The target is an acyltransferase from Chitinibacteraceae, and the sequence used here may be a single domain of the protein. The binding site is made of loops and offers an exposed tryptophan, backbone groups available for hydrogen bonding, and a neighboring arginine and glutamate.

Target sequence: MKALLSFFCTPWLGLLLDGLDRCQRGCAWLALASRIPLSSSNIILGQVELHGTREIHFGEGAYIYPGLYLETQETGHITLGDQVVISRGVHLVSHCKIEIGAGSMLGEYSSVRDANHQRDPKLSLRHAGFSKAPIIIGKEVWIGRGAIILPGVRIGDGATIAANAVVTRDVAAGATVAGVPAKPLKTAERSPS

Starting minibinder, 63 residues: SHLVLIDVAYYPDQPSREDAEEAARQMLRNGGYDPDAYLIRARLADPAKPDEWMSEVWLEEED

Here is the predicted structure of the unmutated complex.
């Protein structure tokens, strides 16, 4: 029974599942586009979580893997330049400003958050509000898997942030930084383009 | 000298380690990086799934 069903049903099921996969990608784009402005040039490969005020702008040709988490609160806004690549599981959370320049690539599960909870001796953490400072990531920046970008950091064009680095200070253009806290390396510079 | 891990990325549907490593090299070229400046190593993401890889990109740092 199973062998006979497999012989006659499996080719058609494969075609159906391929068709459903294409529909799922189209649905992901439509779901996001119904909630924020999105160009048809933006490729959305799967679910995007979207929270808060939805003050988010995508440039042309963005390439977004599944599992992107986008949140904007208060006066927060997120601006992504042209041709950015956002790998799976990336977290972008803005309470004031996040900018990511054209051509930049964010590695899997990296985190960009421009705010921290404040402490107030009279209030709990969830009621004390937030300290916040903008994060500005330049053009052609490579952010490695799991890197964490802290509030107020500016990352110059062409910089590389190594995997799992915690960036607590500004990064010079073209620099490669690594570690916790991230420090510049004495190694090869990014190739000119 | 020692190695610093720059990035790790998941590469499905690669029939071999060499294909997964070449996929990572191509991603570097597409980003304007010289693949020969890096050490690239692929590992199976799950030992039970022979076509799913994680490719690691390492940079050598002088002491």
């Amino acid at each position: 029974m199973k062998a006979l069903l497999s012989f006659f049903c499996t080719p058609w099921l494969g075609l159906l599942l391929d068709g459903l996969d294409r529909c799922q990608r189209g649905c992901a784009w439509l779901a996001l586009a119904s909630r924020i402005p999105l160009s048809s040039s933006n490729i959305i490969l799967g679910q995007v979580e979207l929270h808060g005020t939805r003050e988010i702008h995508f440039g042309e040709g963005a390439y977004i893997y599944p599992g992107l988490y986008l949140e904007t609160q208060e006066t927060g806004h997120i601006t992504l330049g042209d041709q950015v690549v956002i790998s799976r599981g990336v977290h972008l959370v803005s309470h004031c400003k996040i900018e990511i320049g054209a051509g930049s690539m964010l590695g899997e599960y990296s985190s960009v958050r421009d705010a921290n909870h404040q402490r107030d001796p009279k209030l709990s953490l969830r009621h004390a509000g937030f300290s916040k400072a903008p994060i500005i990531i330049g053009k052609e920046v490579w952010i490695g898997r799991g890197a964490i970008i802290l509030p107020g950091v500016r990352i110059g064009d062409g910089a590389t942030i190594a995997a799992n680095a915690v960036v607590t200070r500004d990064v010079a253009a073209g620099a490669t930084v690594a570690g916790v806290p991230a420090k510049p390396l004495k190694t090869a510079e990014r190739s000119p383009s | 000298s020692h190695l610093v891990l720059i990035d790790v990325a998941y590469y499905p549907d690669q029939p071999s380690r060499e294909d997964a490593e070449e996929a990572a090299r191509q991603m570097l070229r597409n980003g304007g990086y010289d693949p020969d400046a890096y050490l690239i190593r692929a590992r199976l993401a799950d030992p039970a799934k022979p076509d799913e890889w994680m490719s690691e990109v390492w940079l050598e740092e002088e002491d």

All structures and outcomes here are computed, so statements about binding describe the predicted interface and have not been tested by experiment.

In the starting design, the binder's first strand runs along the site, with Leu5 and Ile6 making backbone hydrogen bonds to target Ala163. Binder Ile6, Asp7, Leu28, Tyr33, Tyr38 and Val57 gather around target Trp142. Binder Val8 and Tyr10 reach target Arg145 and Glu108, respectively, while binder Val4 and Glu61 rest on target Leu185. Each design is compared with its parent, the best design up to that point, and all substitutions are in the binder.

The first design carries p.Tyr33Phe, and computed binding goes down sharply. In the parent, this loop tyrosine lies against target Trp142; with phenylalanine, the binder cannot be placed reliably on the target. Only the hydroxyl is removed, which suggests that a polar tip matters here, perhaps for the shape or solvation of the loop.

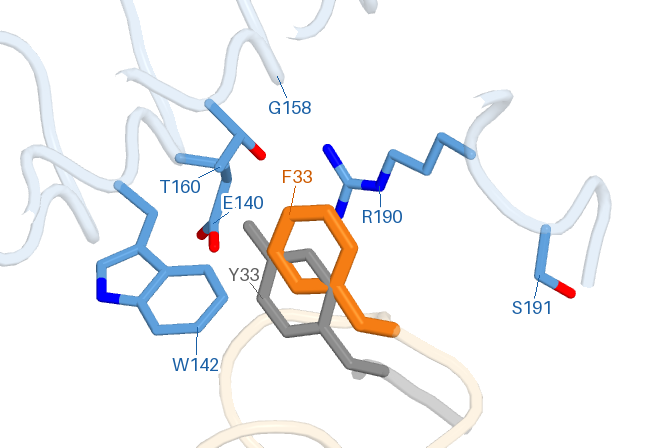
The p.Tyr33Phe substitution near target Glu140, Trp142 and Thr160, with the old side chain in gray, the new one in orange and target residues in blue. Only one of the repeated predictions is pictured each time, with dashes for its possible hydrogen bonds; the text counts only contacts that most of the models share.

In the first strand, p.Leu5Ile is computed to be strongly unfavorable. Leu5 touches target Ala163 and pairs with its backbone, whereas the isoleucine design has no dependable bound arrangement. Isoleucine is the same size but branches closer to the main chain, where it may crowd the pairing.

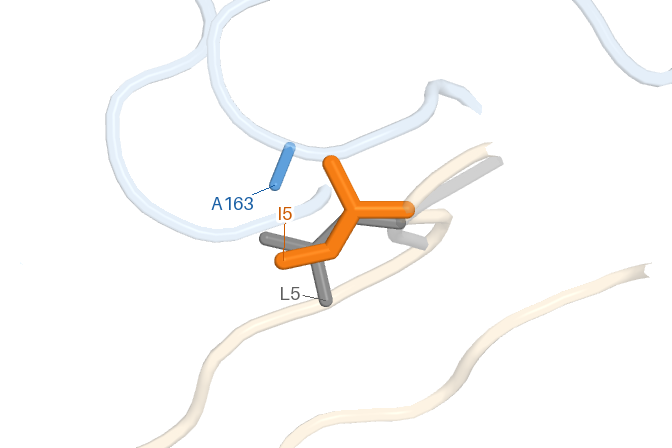
The p.Leu5Ile substitution beside target Ala163.

With p.Gly31Ala/p.Val57Ile, the design is expected to be a stronger binder, and it becomes the parent. Gly31, in the first helix, has no stable target contact, but alanine reaches target Met105, as binder Met27 now does too. In the third strand, isoleucine keeps valine's contact with target Trp142, and binder Glu61 gains a hydrogen bond to the backbone of target Lys186. Alanine may steady the helix and isoleucine may fill space beside the indole, but their contributions cannot be separated.

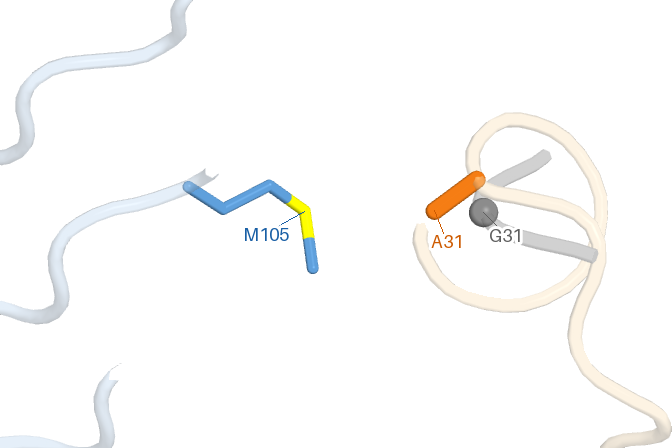
The p.Gly31Ala substitution with target Met105.

Computed binding goes up with p.Met54Asp, which is carried forward. The third-strand methionine only grazes target Glu108 and Arg145, whereas aspartate forms a salt bridge with Arg145. Binder Glu62 also comes to rest on target Thr187. The likely benefit is that a flexible, poorly engaged side chain gives way to a short one whose charge complements the arginine.

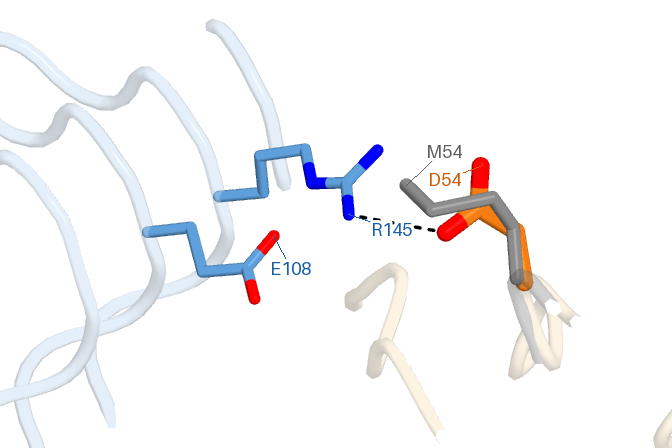
The p.Met54Asp substitution with target Glu108 and Arg145.

The p.Val8Leu design is expected to be a much weaker binder than its parent. There, Val8 lies against target Arg145 and also hydrogen bonds to it through the binder's backbone. Leucine keeps the packing but loses the hydrogen bond. Valine's compact shape and preference for strands may be what holds the main chain in position.

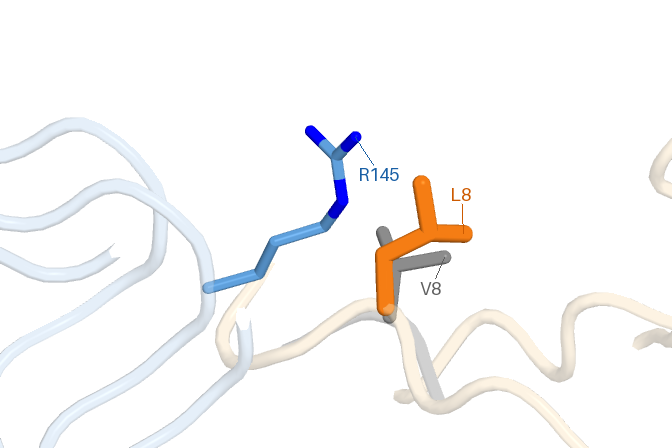
The p.Val8Leu substitution next to target Arg145.

At a loop position, p.Tyr38Met sends computed binding far down. Tyr38 belongs to the group surrounding target Trp142, and with methionine no convincing complex emerges. A flexible chain is probably a poor replacement for the broad, rigid face that an aromatic ring presents to the indole.

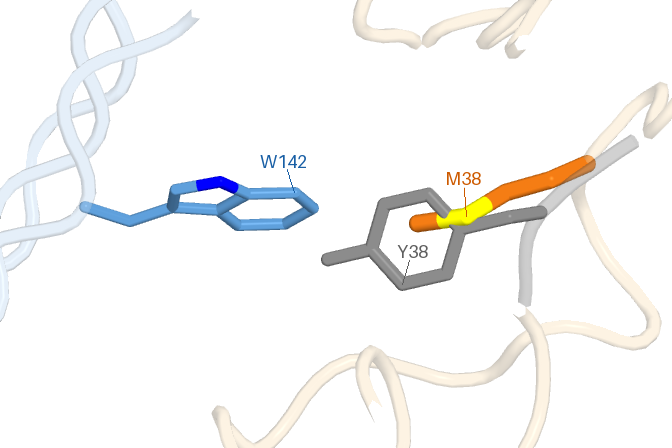
The p.Tyr38Met substitution, overlaid on the parent's pose, with target Trp142.

The substitution p.Ile57Leu is computed to be highly unfavorable. Ile57 meets target Trp142 from the third strand, while the leucine design's placement is uncertain. Valine and isoleucine both support this contact, so their shared beta-branching, which suits a strand, may matter more than hydrophobicity alone.

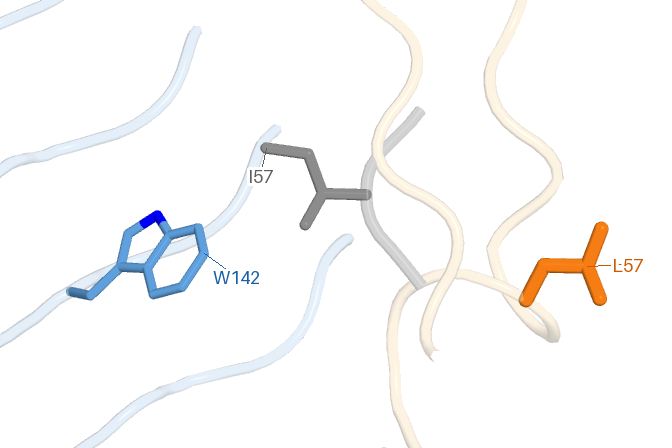
The p.Ile57Leu substitution, superimposed on the parent's pose, beside target Trp142.

With p.Tyr33Gln, computed binding goes down. The tyrosine's contact with target Trp142 disappears, and glutamine finds no lasting partner on the target. The drop is milder than with phenylalanine, although the parents differ. Together, the two results suggest that this position uses both the ring and the polar end of tyrosine.

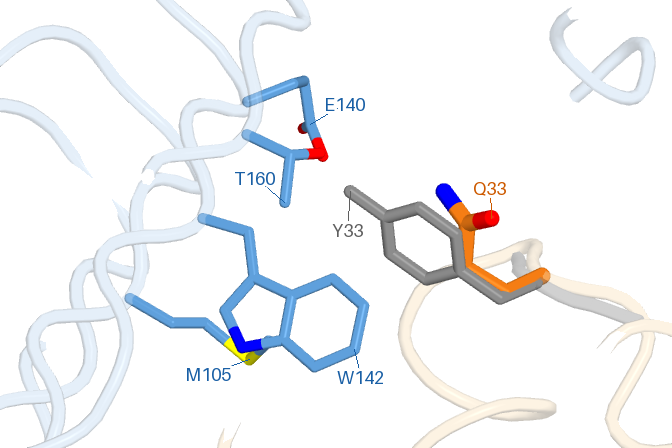
The p.Tyr33Gln substitution among target Met105, Glu140, Trp142 and Thr160.

Back in the first strand, p.Ala9Val is computed to be favorable, and this design becomes the parent. Alanine makes no consistent target contact, and valine only brushes target Glu108 and Arg145, while binder Glu62 loses its contact with target Thr187. These contacts do not explain the gain. One possibility is that valine's strand preference stabilizes the segment that binds the target.

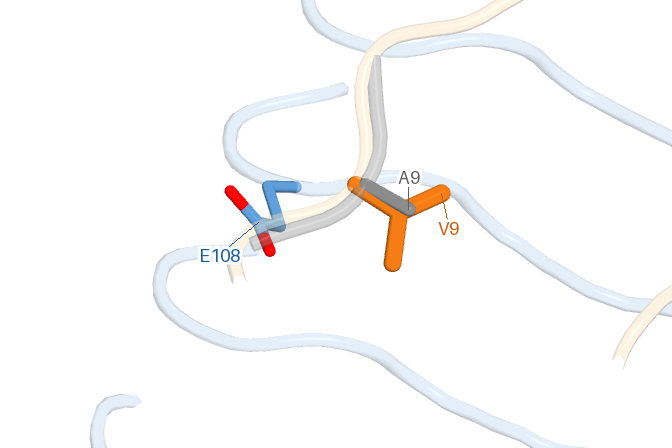
The p.Ala9Val substitution near target Glu108.

At the same position, p.Val9Tyr is expected to give a weaker binder. Tyrosine trades valine's glancing contacts for equally faint ones with target Met105 and Trp142. On either side, the backbone hydrogen bonds from binder Val8 to target Arg145 and from binder Tyr10 to target Glu108 are lost. The large ring appears to displace the strand while offering little in return, and valine stays.

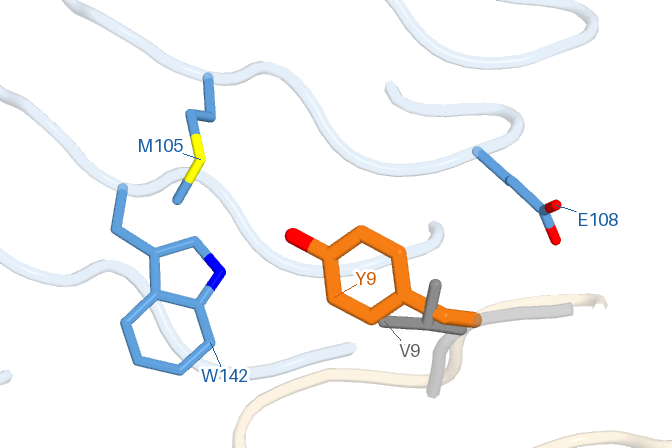
The p.Val9Tyr substitution with target Met105, Glu108 and Trp142.

For p.Asp7Trp/p.Tyr10Thr, computed binding falls steeply. In the parent, Asp7 fits against target Trp142 and Gly144 and hydrogen bonds to Trp142 and the backbone of Arg145. Binder Tyr10 leans on target Arg88, and its backbone bonds to target Glu108. The new design yields no trustworthy complex. Tryptophan may be too bulky for the aspartate's place, and threonine lacks the tyrosine's reach, but either substitution or both could be responsible.

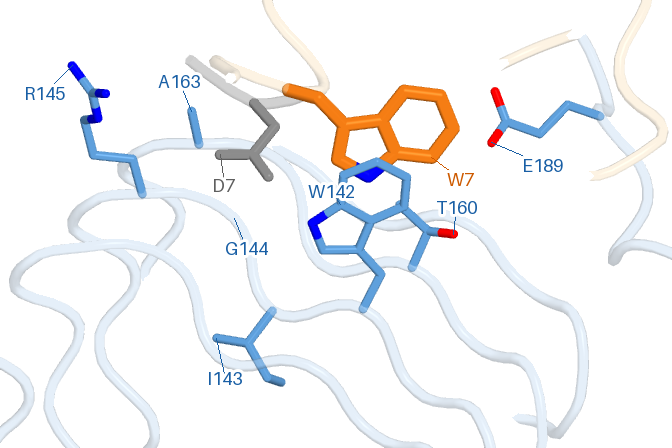
The p.Asp7Trp substitution with nearby target residues, including Trp142, Gly144 and Arg145.

On its own, p.Tyr10Glu is computed to be very unfavorable. Glutamate keeps the backbone hydrogen bond to target Glu108 and forms a salt bridge with target Arg145, but it gives up the contact with Arg88 and presses its negative charge against Glu108. Meanwhile, Arg145 loses its salt bridge to binder Asp54 and its bond to the backbone of binder Val8. The new ion pair seems to come at the price of repulsion and competition for an arginine that is already engaged.

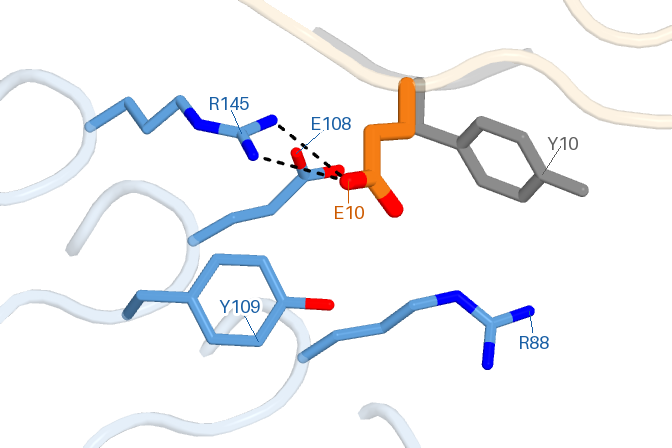
The p.Tyr10Glu substitution among target Arg88, Glu108, Tyr109 and Arg145.

The design with p.Val4Lys/p.Tyr38Phe is expected to bind more weakly. Lysine retains the first-strand contact with target Leu185, and phenylalanine stays on target Trp142 while also reaching Arg190. Binder Leu59 gains contacts with target Thr187 and Arg190, and binder Glu62 pairs with the backbone of target Lys186. These added contacts do not account for the decline. A charge beside the target leucine or the missing tyrosine hydroxyl could be costly, but neither is tested alone.

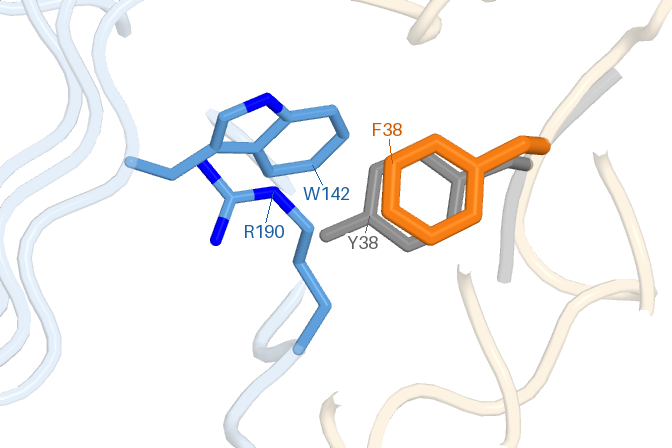
The p.Tyr38Phe substitution with target Trp142 and Arg190.

Computed binding is essentially unchanged by p.Asp13Asn/p.Glu61Val, and the parent is retained. Loop position 13 has no persistent target contact with either side chain. In the third strand, valine keeps the contact of Glu61 with target Leu185 and adds one with Lys186. Unless opposing effects cancel, neither negative charge seems important to the interface.

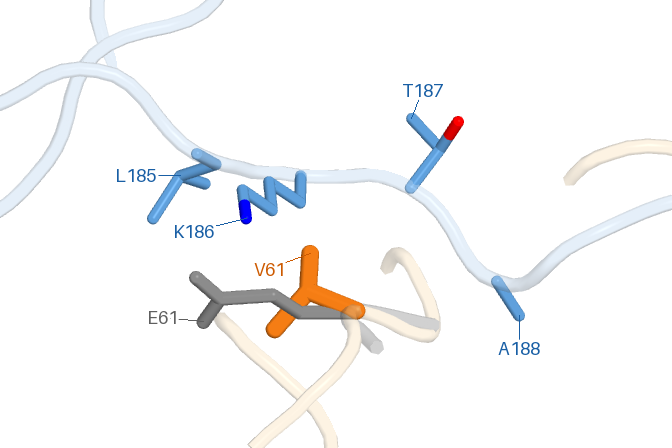
The p.Glu61Val substitution alongside target Leu185, Lys186, Thr187 and Ala188.

The substitution p.Asp7Asn brings computed binding down by a large margin. Asparagine still sits against target Trp142 and Gly144 and bonds to the backbone of Arg145, but the hydrogen bond to Trp142 is gone. Binder Leu5 also loses its backbone bond to target Ala163, and binder Tyr10 leaves target Arg88. A carboxylate accepts hydrogen bonds at both oxygens, and turning one into an amide donor plausibly loosens an anchor for the whole strand.

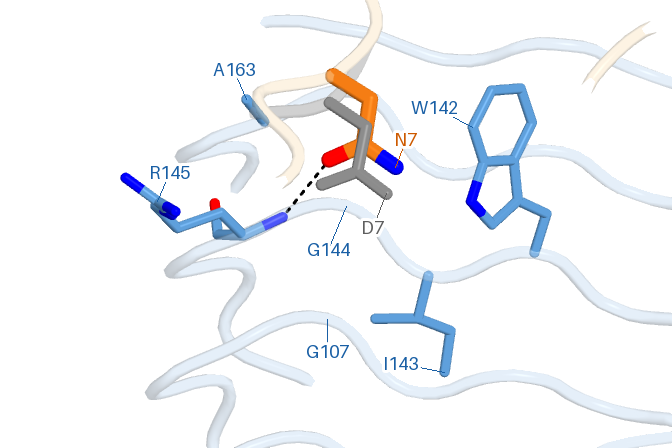
The p.Asp7Asn substitution with target Trp142, Gly144, Arg145, Ala163 and their neighbors.

Together, p.Val4Trp/p.Asp54Gln are computed to be unfavorable. Tryptophan keeps the contact with target Leu185 and extends to Ala178, while binder Glu61 and Glu62 gain packing and a backbone hydrogen bond, respectively, with target Lys186. Glutamine, however, only skims target Arg145, which loses both the salt bridge and its bond to the backbone of binder Val8. The losses at the arginine probably outweigh the added packing, though the tryptophan may carry a cost of its own.

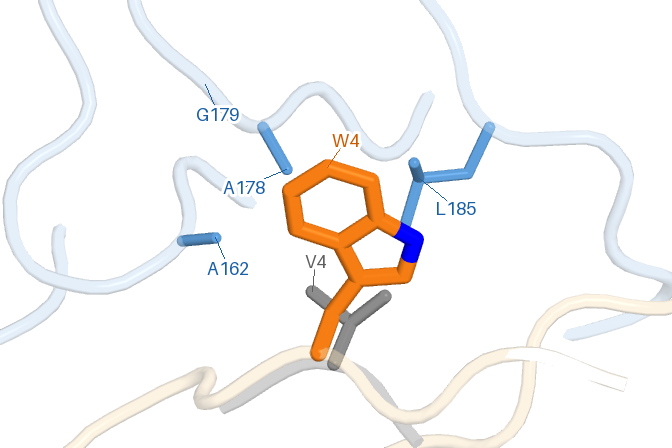
The p.Val4Trp substitution near target Ala162, Ala178, Gly179 and Leu185.

With p.Asp7Ile, a far weaker binder is expected. The aspartate's hydrogen bonds to target Trp142 and the Arg145 backbone cannot be made by a hydrocarbon side chain, and the design has no well-defined position on the target. This agrees with the asparagine result in pointing to a need for the carboxylate.

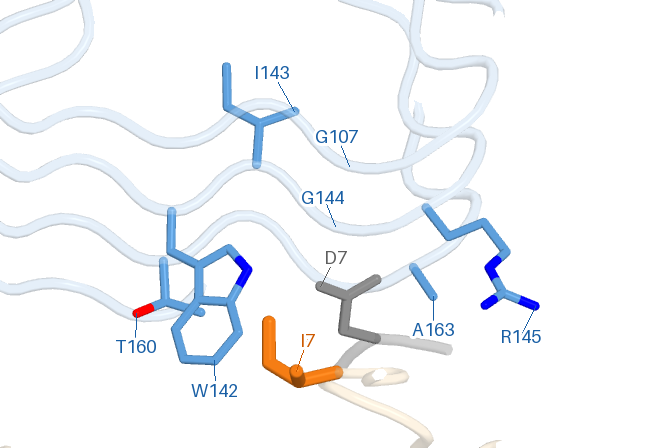
The p.Asp7Ile substitution amid target residues that include Gly107, Trp142, Gly144 and Arg145.

The combination p.Asp54Trp/p.Glu61Leu is computed to be strongly unfavorable. Tryptophan lies against target Arg145 in place of the salt bridge, and the backbone bond from binder Val8 to that arginine is lost. Leucine maintains the contact with target Leu185 and adds Thr187. Position 54 is the likelier cause, since another hydrophobic residue, valine, appears tolerated at 61, but this design does not isolate it.

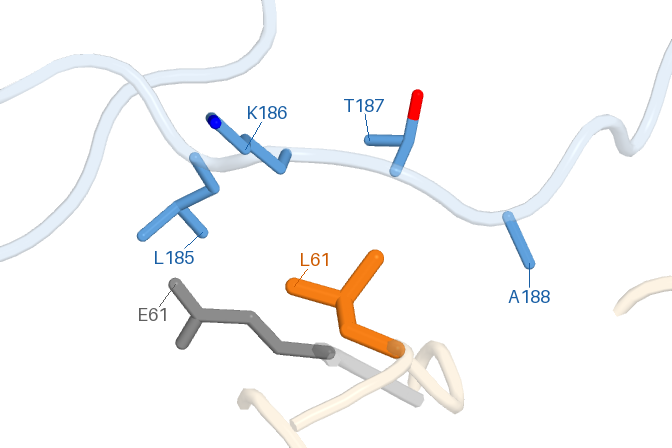
The p.Glu61Leu substitution beside target Leu185, Lys186, Thr187 and Ala188.

The best design overall carries p.Ala9Val/p.Gly31Ala/p.Met54Asp/p.Val57Ile. It is expected to be a much stronger binder than the starting design, and its interface is predicted with confidence.

Final sequence: SHLVLIDVVYYPDQPSREDAEEAARQMLRNAGYDPDAYLIRARLADPAKPDEWDSEIWLEEED

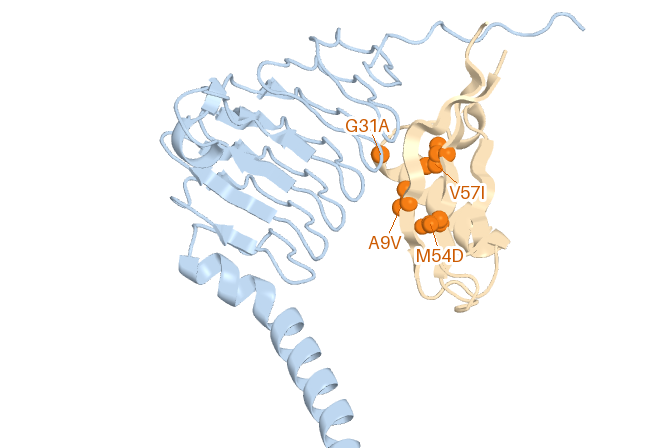
The whole final complex, with the target in pale blue, the binder in pale orange and the side chains that differ from the start as orange spheres.

The predictions favor a binder whose first strand lies closely along the target's loops, with backbone hydrogen bonds from Leu5 and Ile6 to target Ala163, from Val8 to target Arg145 and from Tyr10 to target Glu108. Side-chain shape appears to matter along this strand: leucine is preferred to isoleucine at 5, valine to leucine at 8, and valine to both alanine and tyrosine at 9. Position 7 calls for aspartate, which links target Trp142 to the Arg145 backbone and which even asparagine does not replace.

Around target Trp142, the predictions favor a hydrophobic enclosure built from binder Ile6 and Leu28, tyrosines at 33 and 38, and a beta-branched residue at 57. Isoleucine there is favorable in combination with alanine at 31, which joins binder Met27 against target Met105. Target Arg145 is best served by aspartate at binder position 54, with tyrosine kept at 10 to meet target Arg88.

The changes to avoid, on these predictions, are an acid at 10 beside target Glu108, extra bulk at 8 or 9, and loss of the carboxylate at 7 or 54. Binder positions 13 and 61 look more permissive, though the evidence is limited. Designs that add contacts around target Leu185 to Thr187 while giving up the bonds to Arg145 are computed to bind more weakly, so the central hydrogen bonds and the packing around Trp142 take priority over extending the edge of the interface.